Side-chain replacements in a nanobody against a Deinococcus DUF5753 protein

The surface covered by the binder on its target, a DUF5753 domain-containing protein from Deinococcus, comprised two helical stretches and the loop between them. It presented a mixture of nonpolar, amide and acidic side chains. All structures and changes in binding were computed, and none was measured in the laboratory.

Target sequence: MGWRIFATAEIRDSHATLYLTPQQTVCLRAKAGEALLLDRAYATVEDAIMDAAVQPQLPQPLYDALLDAVERRSHAEAEELRWTPQWPDDS

Starting nanobody (VHH, 120 residues): QVQLQESGGGLVQPGGSLRLSCAASGSILSLRFWGWYRQTPGNQRELVATIFRRNFTLYADSLKGRFTISRENAENTVYLQMNSLKPEDTAIYYCKYYARPSGGEFAYYWGQGTQVTVSS

Folding the sequences together gives this model.
Amino acid sequence: MGWRIFATAEIRDSHATLYLTPQQTVCLRAKAGEALLLDRAYATVEDAIMDAAVQPQLPQPLYDALLDAVERRSHAEAEELRWTPQWPDDS
Amino acid sequence: QVQLQESGGGLVQPGGSLRLSCAASGSILSLRFWGWYRQTPGNQRELVATIFRRNFTLYADSLKGRFTISRENAENTVYLQMNSLKPEDTAIYYCKYYARPSGGEFAYYWGQGTQVTVSS
Repeated sequence: MGWRIFATAEIRDSHATLYLTPQQTVCLRAKAGEALLLDRAYATVEDAIMDAAVQPQLPQPLYDALLDAVERRSHAEAEELRWTPQWPDDS
Repeated sequence: QVQLQESGGGLVQPGGSLRLSCAASGSILSLRFWGWYRQTPGNQRELVATIFRRNFTLYADSLKGRFTISRENAENTVYLQMNSLKPEDTAIYYCKYYARPSGGEFAYYWGQGTQVTVSS
């Protein structure tokens, strides 16, 4: 069992990914080009969305796209995206 | 400027229902969420329900199934339907908006609060 993407969004050179870890935690990572905007872990998807909402550094178009992706996943109800990513910027 | 006006509070018996309204006005460039919070004396405000710009909703766990947040874009209004009310729901209910207005920075906007009292 690897990491699973719950939702992902891209706008120009920015992206945000919300994923489930093998330990059933939720992680949200967002970048604008090389700049790390947010990289945090949460107990639930809801906690991640609430924290993202109050991060003023998160560009509005990226935030909107992330919400759209989360809403689509929630609407699809338990549809599973299964894959094992490599995360290139562990430091 | 963003301005919020709550209404719909009052006195109700246990098991009853109320519908709170929050009308928002002003020029907004970026919206993150609309929500309802409540507060009892001596305590911090606590989340009741949040609706995000795209109609995505979240609720406090203890309130799921009894309370429903909704919005009506044509009236620029957010509603909180509260059913099966209990005495512990007695509080001042505040509308909250997190947004960036034209030419400004992200800020919280709070309404004045509306009192809900559940008592026999």

Residues were numbered sequentially along each chain, not by an antibody scheme. Each mutant was made from, and compared with, the best design so far, termed the incumbent. The first incumbent was the starting nanobody, which had no reliable placement on the target.

Mutant 1. F33H+F56P+Y108N replaced an aromatic residue in each of the binder's three binding loops (CDR1, CDR2 and CDR3), none with assignable contacts. The mutant was predicted to bind more loosely than the incumbent and was discarded. Its placement was also uncertain, leaving no structural explanation.

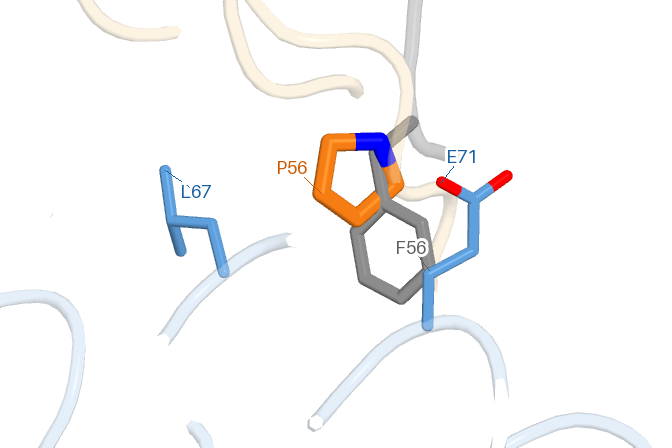
F56P near target Leu67 and Glu71, with the old binder laid onto the new pose, the old side chain gray, the new one orange and target residues blue. Only one of the repeated predictions is pictured each time, with dashes for its possible hydrogen bonds; the discussion ignores those that don't recur across predictions.

Mutant 2. R32Q+R53K+L58N altered Arg32 in CDR1 and Arg53 and Leu58 in CDR2, whose partners on the target were unknown. It came out behind the incumbent in the prediction. It had lost a positive charge and a nonpolar side chain, but without a defined binding mode neither loss could be blamed.

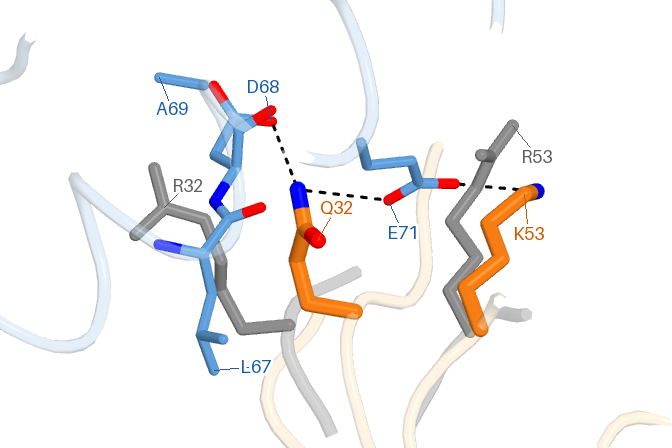
R32Q+R53K near target Leu67, Asp68 and Glu71, with the old binder laid onto the new pose.

Mutant 3. R32K+R53L+R54L exchanged three binder arginines, again without known partners, for a lysine and two leucines. The combination was computed to be unfavorable for binding. Making CDR2 less basic and more hydrophobic in this way produced no credible interface.

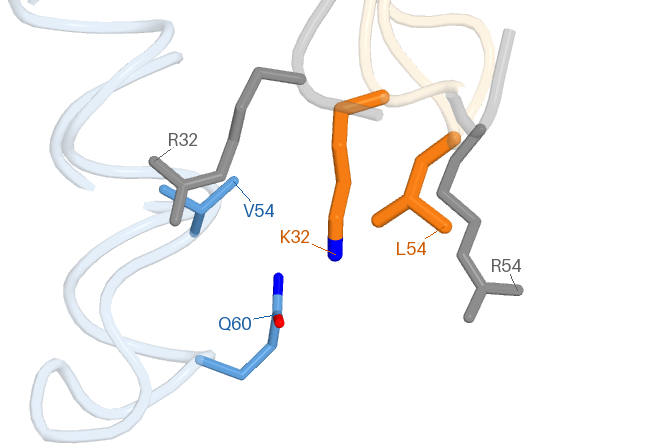
R32K+R54L near target Val54 and Gln60, with the old binder laid onto the new pose.

Mutant 4. R32H+T50W put a shorter, mostly neutral ring in place of binder Arg32 and a bulky indole in place of Thr50 in CDR2. This variant was predicted to bind worse. Its orientation remained unresolved, as did the cause.

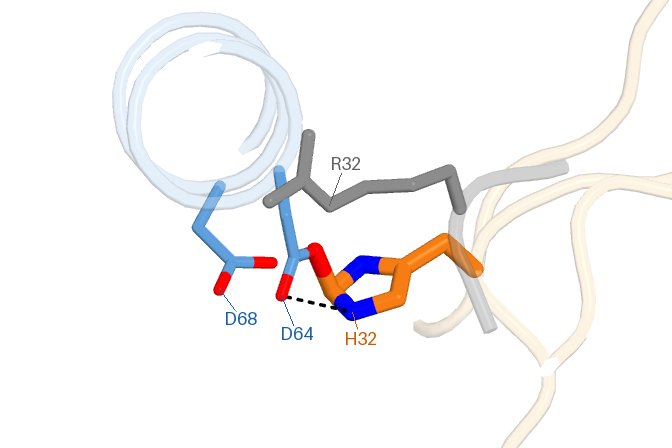
R32H near target Asp64 and Asp68, with the old binder laid onto the new pose.

Mutant 5. R32L+R54K+Y98Q changed one residue in each CDR of the still unplaced nanobody. Modelled binding after these replacements was worse than that of the incumbent, so the starting sequence was retained. No dependable contacts emerged to explain the decline.

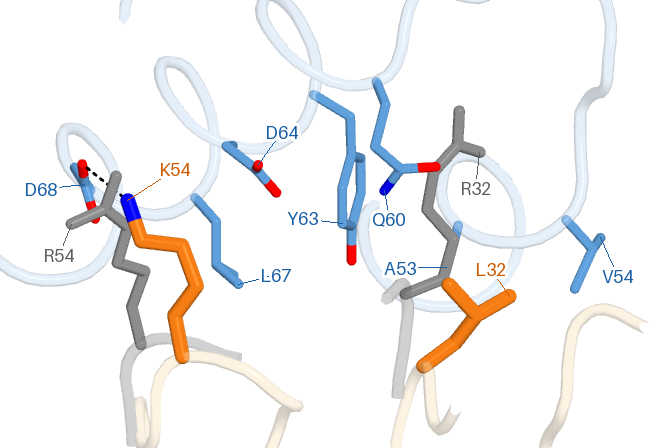
R32L+R54K with target residues including Ala53, Gln60, Tyr63 and Asp68.

Mutant 6. S30N exchanged the small hydroxyl side chain of Ser30 in CDR1, which had no assigned contact, for an amide. The mutant was predicted to bind more tightly and became the incumbent. The nanobody now adopted a defined position, with its Asn30 resting against target Gln60. The amide may have fitted this polar spot better or favored a suitable CDR1 conformation, although so modest a contact hardly explained the whole change.

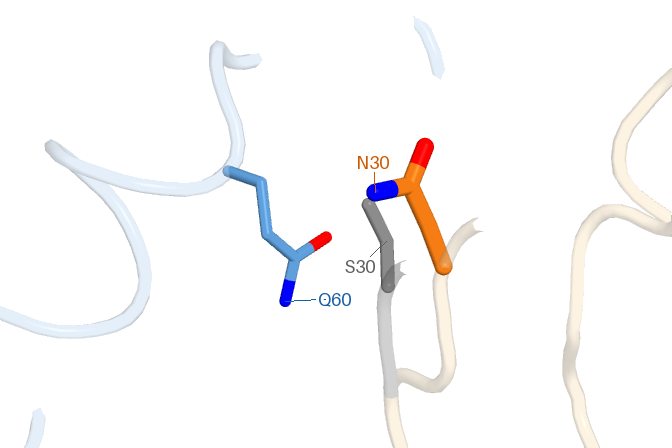
S30N beside target Gln60.

Mutant 7. Y108A removed the ring of Tyr108 in CDR3, which had only grazed target Val54. The prediction put it ahead of the incumbent, and the replacement was carried forward. Binder Ala108 made no persistent contact with the target. The ring was apparently dispensable, and its removal may have let CDR3 settle more easily, but no new contact accounted for the gain.

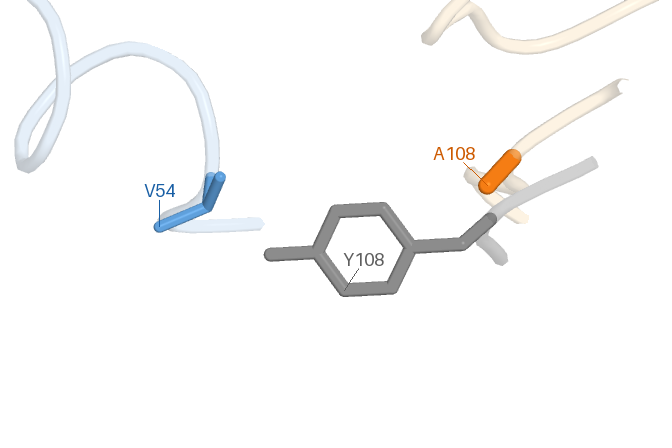
Y108A beside target Val54.

Mutant 8. R32Q shortened and neutralized binder Arg32. In the incumbent, this arginine hydrogen-bonded to the target backbone at Ala53, Gln55 and Leu58, and to target Gln60. It also lay against target Ala53 and Tyr63, bonding to the latter through its own backbone. The replacement was predicted to be strongly unfavorable and was rejected. The nanobody could no longer be placed reliably. Glutamine probably lacked the reach and the array of hydrogen-bond donors with which a guanidinium group can engage several backbone carbonyls where a helix ends.

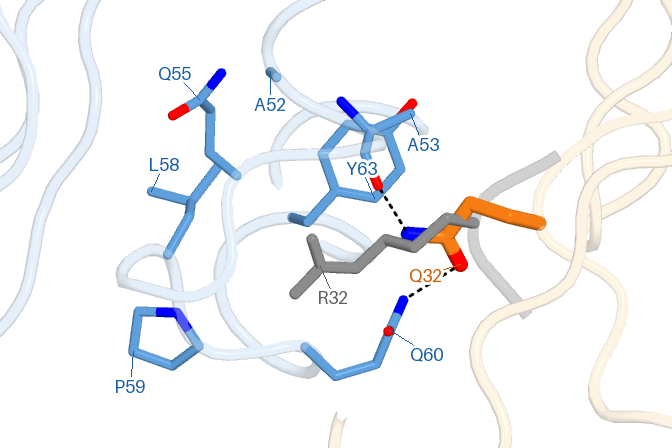
R32Q with target residues including Ala53, Gln55, Leu58, Gln60 and Tyr63.

Mutant 9. F33Y+F56L altered two binder phenylalanines: Phe33 had rested on target Met50 and Ala53, and Phe56 on target Val45, Glu46, Ile49 and Val70. The variant was computed to bind better, and both replacements were kept. Of those partners, Tyr33 retained only Met50 and Leu56 only Val70. Binder Arg53, however, gained a hydrogen bond to the backbone of target Asp64 and a contact with target Glu71. A smaller residue at position 56 may have let CDR2 settle against the acidic helix, though neither replacement was examined alone.

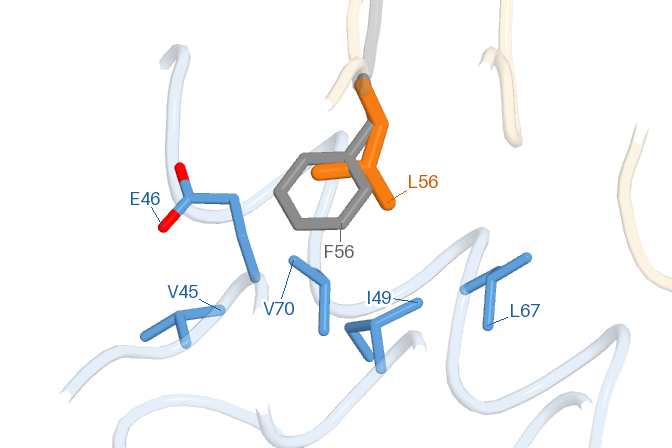
F56L with target Val45, Glu46, Ile49, Leu67 and Val70.

Mutant 10. L29S+Y98I replaced Leu29 in CDR1, which had no lasting target contact, and Tyr98 in CDR3, which leaned on target Val54. Predicted binding was far worse than that of the incumbent, and the pair was dropped. Ser29 likewise made no lasting contact and Ile98 still met Val54, so the contacts did not explain the loss. Leu29 may have supported CDR1 from within, or a branched isoleucine may have substituted poorly for the flat ring.

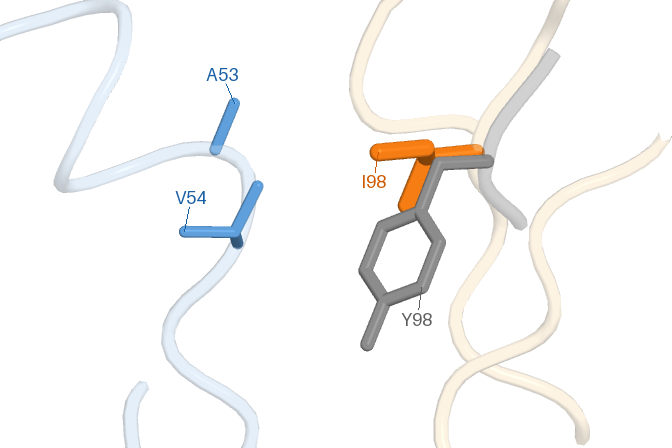
Y98I beside target Ala53 and Val54.

Mutant 11. L31F enlarged Leu31 in CDR1, whose backbone had hydrogen-bonded to target Gln60. The mutant was predicted to bind far more loosely and was set aside. The nanobody shifted, leaving Phe31 in only glancing contact with Gln60. Binder Arg53 lost its hydrogen bond to the target Asp64 backbone, its packing against Leu67 and its salt bridge with Asp68. New contacts, from binder Tyr33 to target Ala53 and from binder Arg53 and Arg54 to target Asp64, did not compensate. The ring probably could not be accommodated without disturbing CDR1 and, in turn, the seating of CDR2.

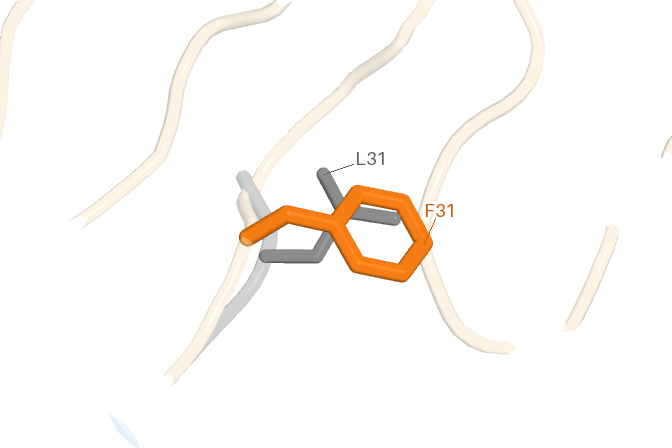
L31F, with no target residue close enough to be drawn.

Mutant 12. R32Q+W34M+A99Q changed binder Arg32, with its hydrogen bonds to the target loop, together with Trp34 in CDR1 and Ala99 in CDR3, neither of which consistently touched the target. It fell far behind the incumbent in the prediction and was not kept. No trustworthy binding mode remained. Since R32Q alone had done the same in mutant 8, loss of the arginine was probably sufficient, and the effects of the other replacements could not be judged.

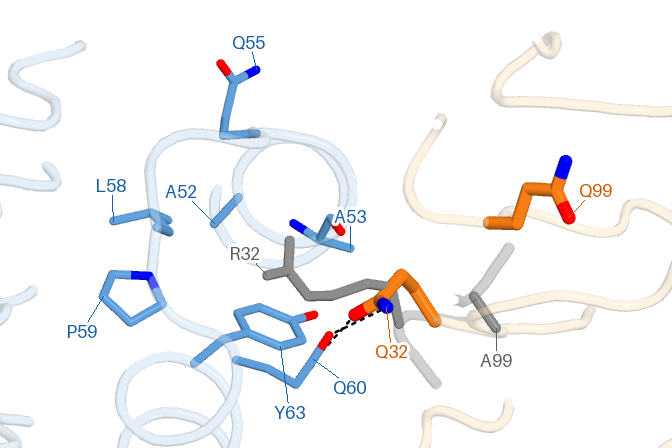
R32Q+A99Q with target residues including Ala53, Gln55, Leu58, Gln60 and Tyr63.

Mutant 13. N55Y+L56I+F106Y affected CDR2 and CDR3. Binder Asn55 had touched target Glu71 and His75, with its backbone hydrogen-bonded to Glu71, while binder Leu56 had met target Val70 and binder Phe106 had lain on target Pro56. The combination was predicted to be favorable, and this mutant became the incumbent. Tyr55 kept only the packing against Glu71, whereas Ile56 reached target Ile49, Leu67, Val70 and Glu71. Tyr106 stayed on Pro56 and added a hydrogen bond to target Gln60, and binder Phe52 and Tyr98 both gained contact with target Ala53. Better filling of the nonpolar patch between the helices and the added hydroxyl were plausible contributors, but their effects were not separated.

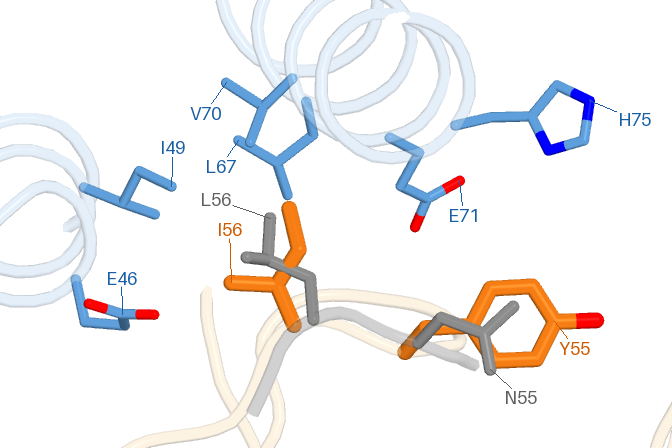
N55Y+L56I with target residues including Ile49, Leu67, Val70, Glu71 and His75.

Mutant 14. R53A+Y98S truncated two binder side chains. Arg53 had formed salt bridges with target Asp64 and Asp68, hydrogen-bonded to the Asp64 backbone and lain along target Leu67, while Tyr98 had covered target Ala53 and Val54. The variant was modelled as binding far worse and was discarded. Its position on the target became uncertain. Loss of charge pairing with the acidic helix was a likely cause, but loss of the ring could also have mattered, as Tyr98 had been replaced in mutant 10 too.

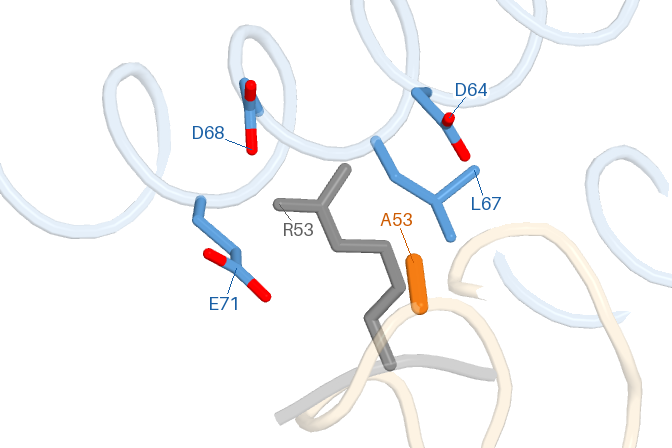
R53A with target Asp64, Leu67, Asp68 and Glu71, the variant laid onto the earlier design's pose.

Mutant 15. N30S restored the original serine in place of binder Asn30, which had rested against target Gln60. Computed binding after the reversion was worse than that of the incumbent, so asparagine stayed. Ser30 still touched Gln60, but binder Phe52 and Tyr98 lost target Ala53, and binder Leu58 lost target Met50. Binder Tyr33, Arg53 and Arg54 gained packing against target Ala53, Asp64 and Glu71, respectively. Together with mutant 6, this suggested that asparagine acted on the overall seating of the loops more than through its own contact.

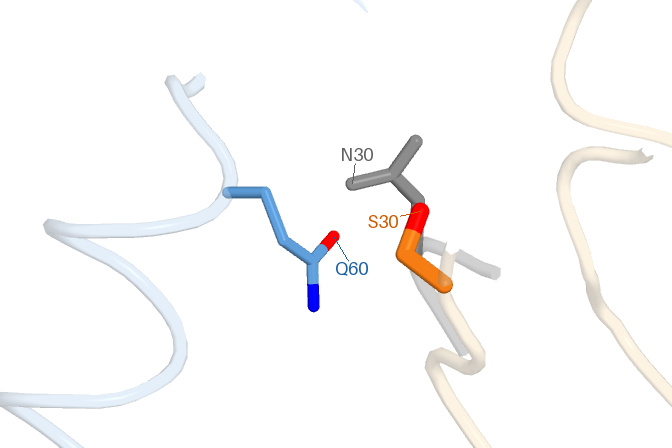
N30S beside target Gln60, with the old binder laid onto the new pose.

Mutant 16. L31P introduced proline in place of binder Leu31, whose backbone had hydrogen-bonded to target Gln60. The mutant was predicted to bind far more loosely and was rejected. Pro31 made no stable target contact, and a new hydrogen bond from the backbone of binder Tyr55 to target Glu71 did not offset the loss. Proline lacks an amide hydrogen and restricts the backbone. Since phenylalanine had also cost the bond to Gln60, leucine probably maintained a CDR1 shape that neither substitute could.

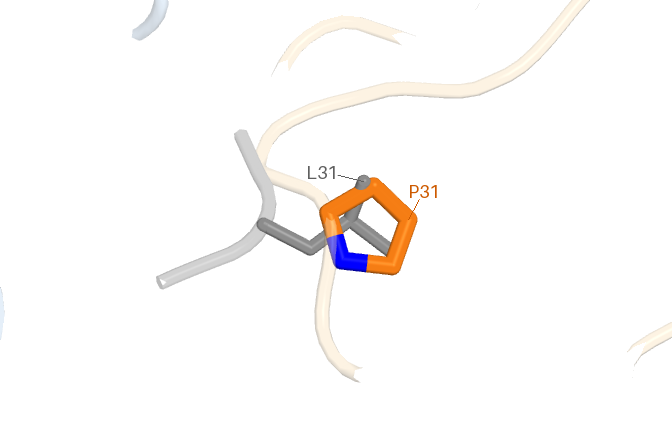
L31P, with no target residue near enough to be shown.

The best design overall was mutant 13, which differed from the start by S30N+F33Y+N55Y+F56I+F106Y+Y108A. It was predicted to bind far better than the starting nanobody, through a confidently modelled interface.

Final sequence: QVQLQESGGGLVQPGGSLRLSCAASGSILNLRYWGWYRQTPGNQRELVATIFRRYITLYADSLKGRFTISRENAENTVYLQMNSLKPEDTAIYYCKYYARPSGGEYAAYWGQGTQVTVSS

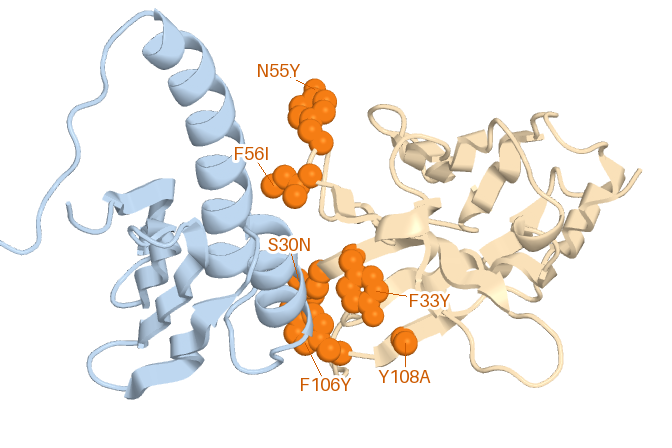
The whole final complex, with the target pale blue, the binder pale orange and side chains that differ from the start as orange spheres.

Overall, the predictions favored a binder with two arginine anchors. Binder Arg32 engaged the target's loop backbone, Gln60 and Tyr63, and glutamine could not stand in for it. Binder Arg53, assisted by Arg54, paired with the acidic row of target Asp64, Asp68 and Glu71, although neither was ever replaced alone. Around target Gln60, the preferred binder residues were asparagine at position 30 and leucine at 31.

Between the anchors, the predictions favored nonpolar and aromatic side chains. Binder Ile56 lay against target Ile49, Leu67 and Val70, and binder Tyr33, Phe52 and Leu58 surrounded target Met50. In CDR3, Tyr98 covered target Ala53 and Val54, and Tyr106 bridged target Pro56 and Gln60. Support for these residues came from modelled contacts and combined replacements, whereas alanine at binder position 108 outperformed tyrosine on its own. The changes to avoid, by prediction, were removing Arg32, placing phenylalanine or proline at position 31, and replacing Tyr98 with a smaller residue while also truncating Leu29 or Arg53.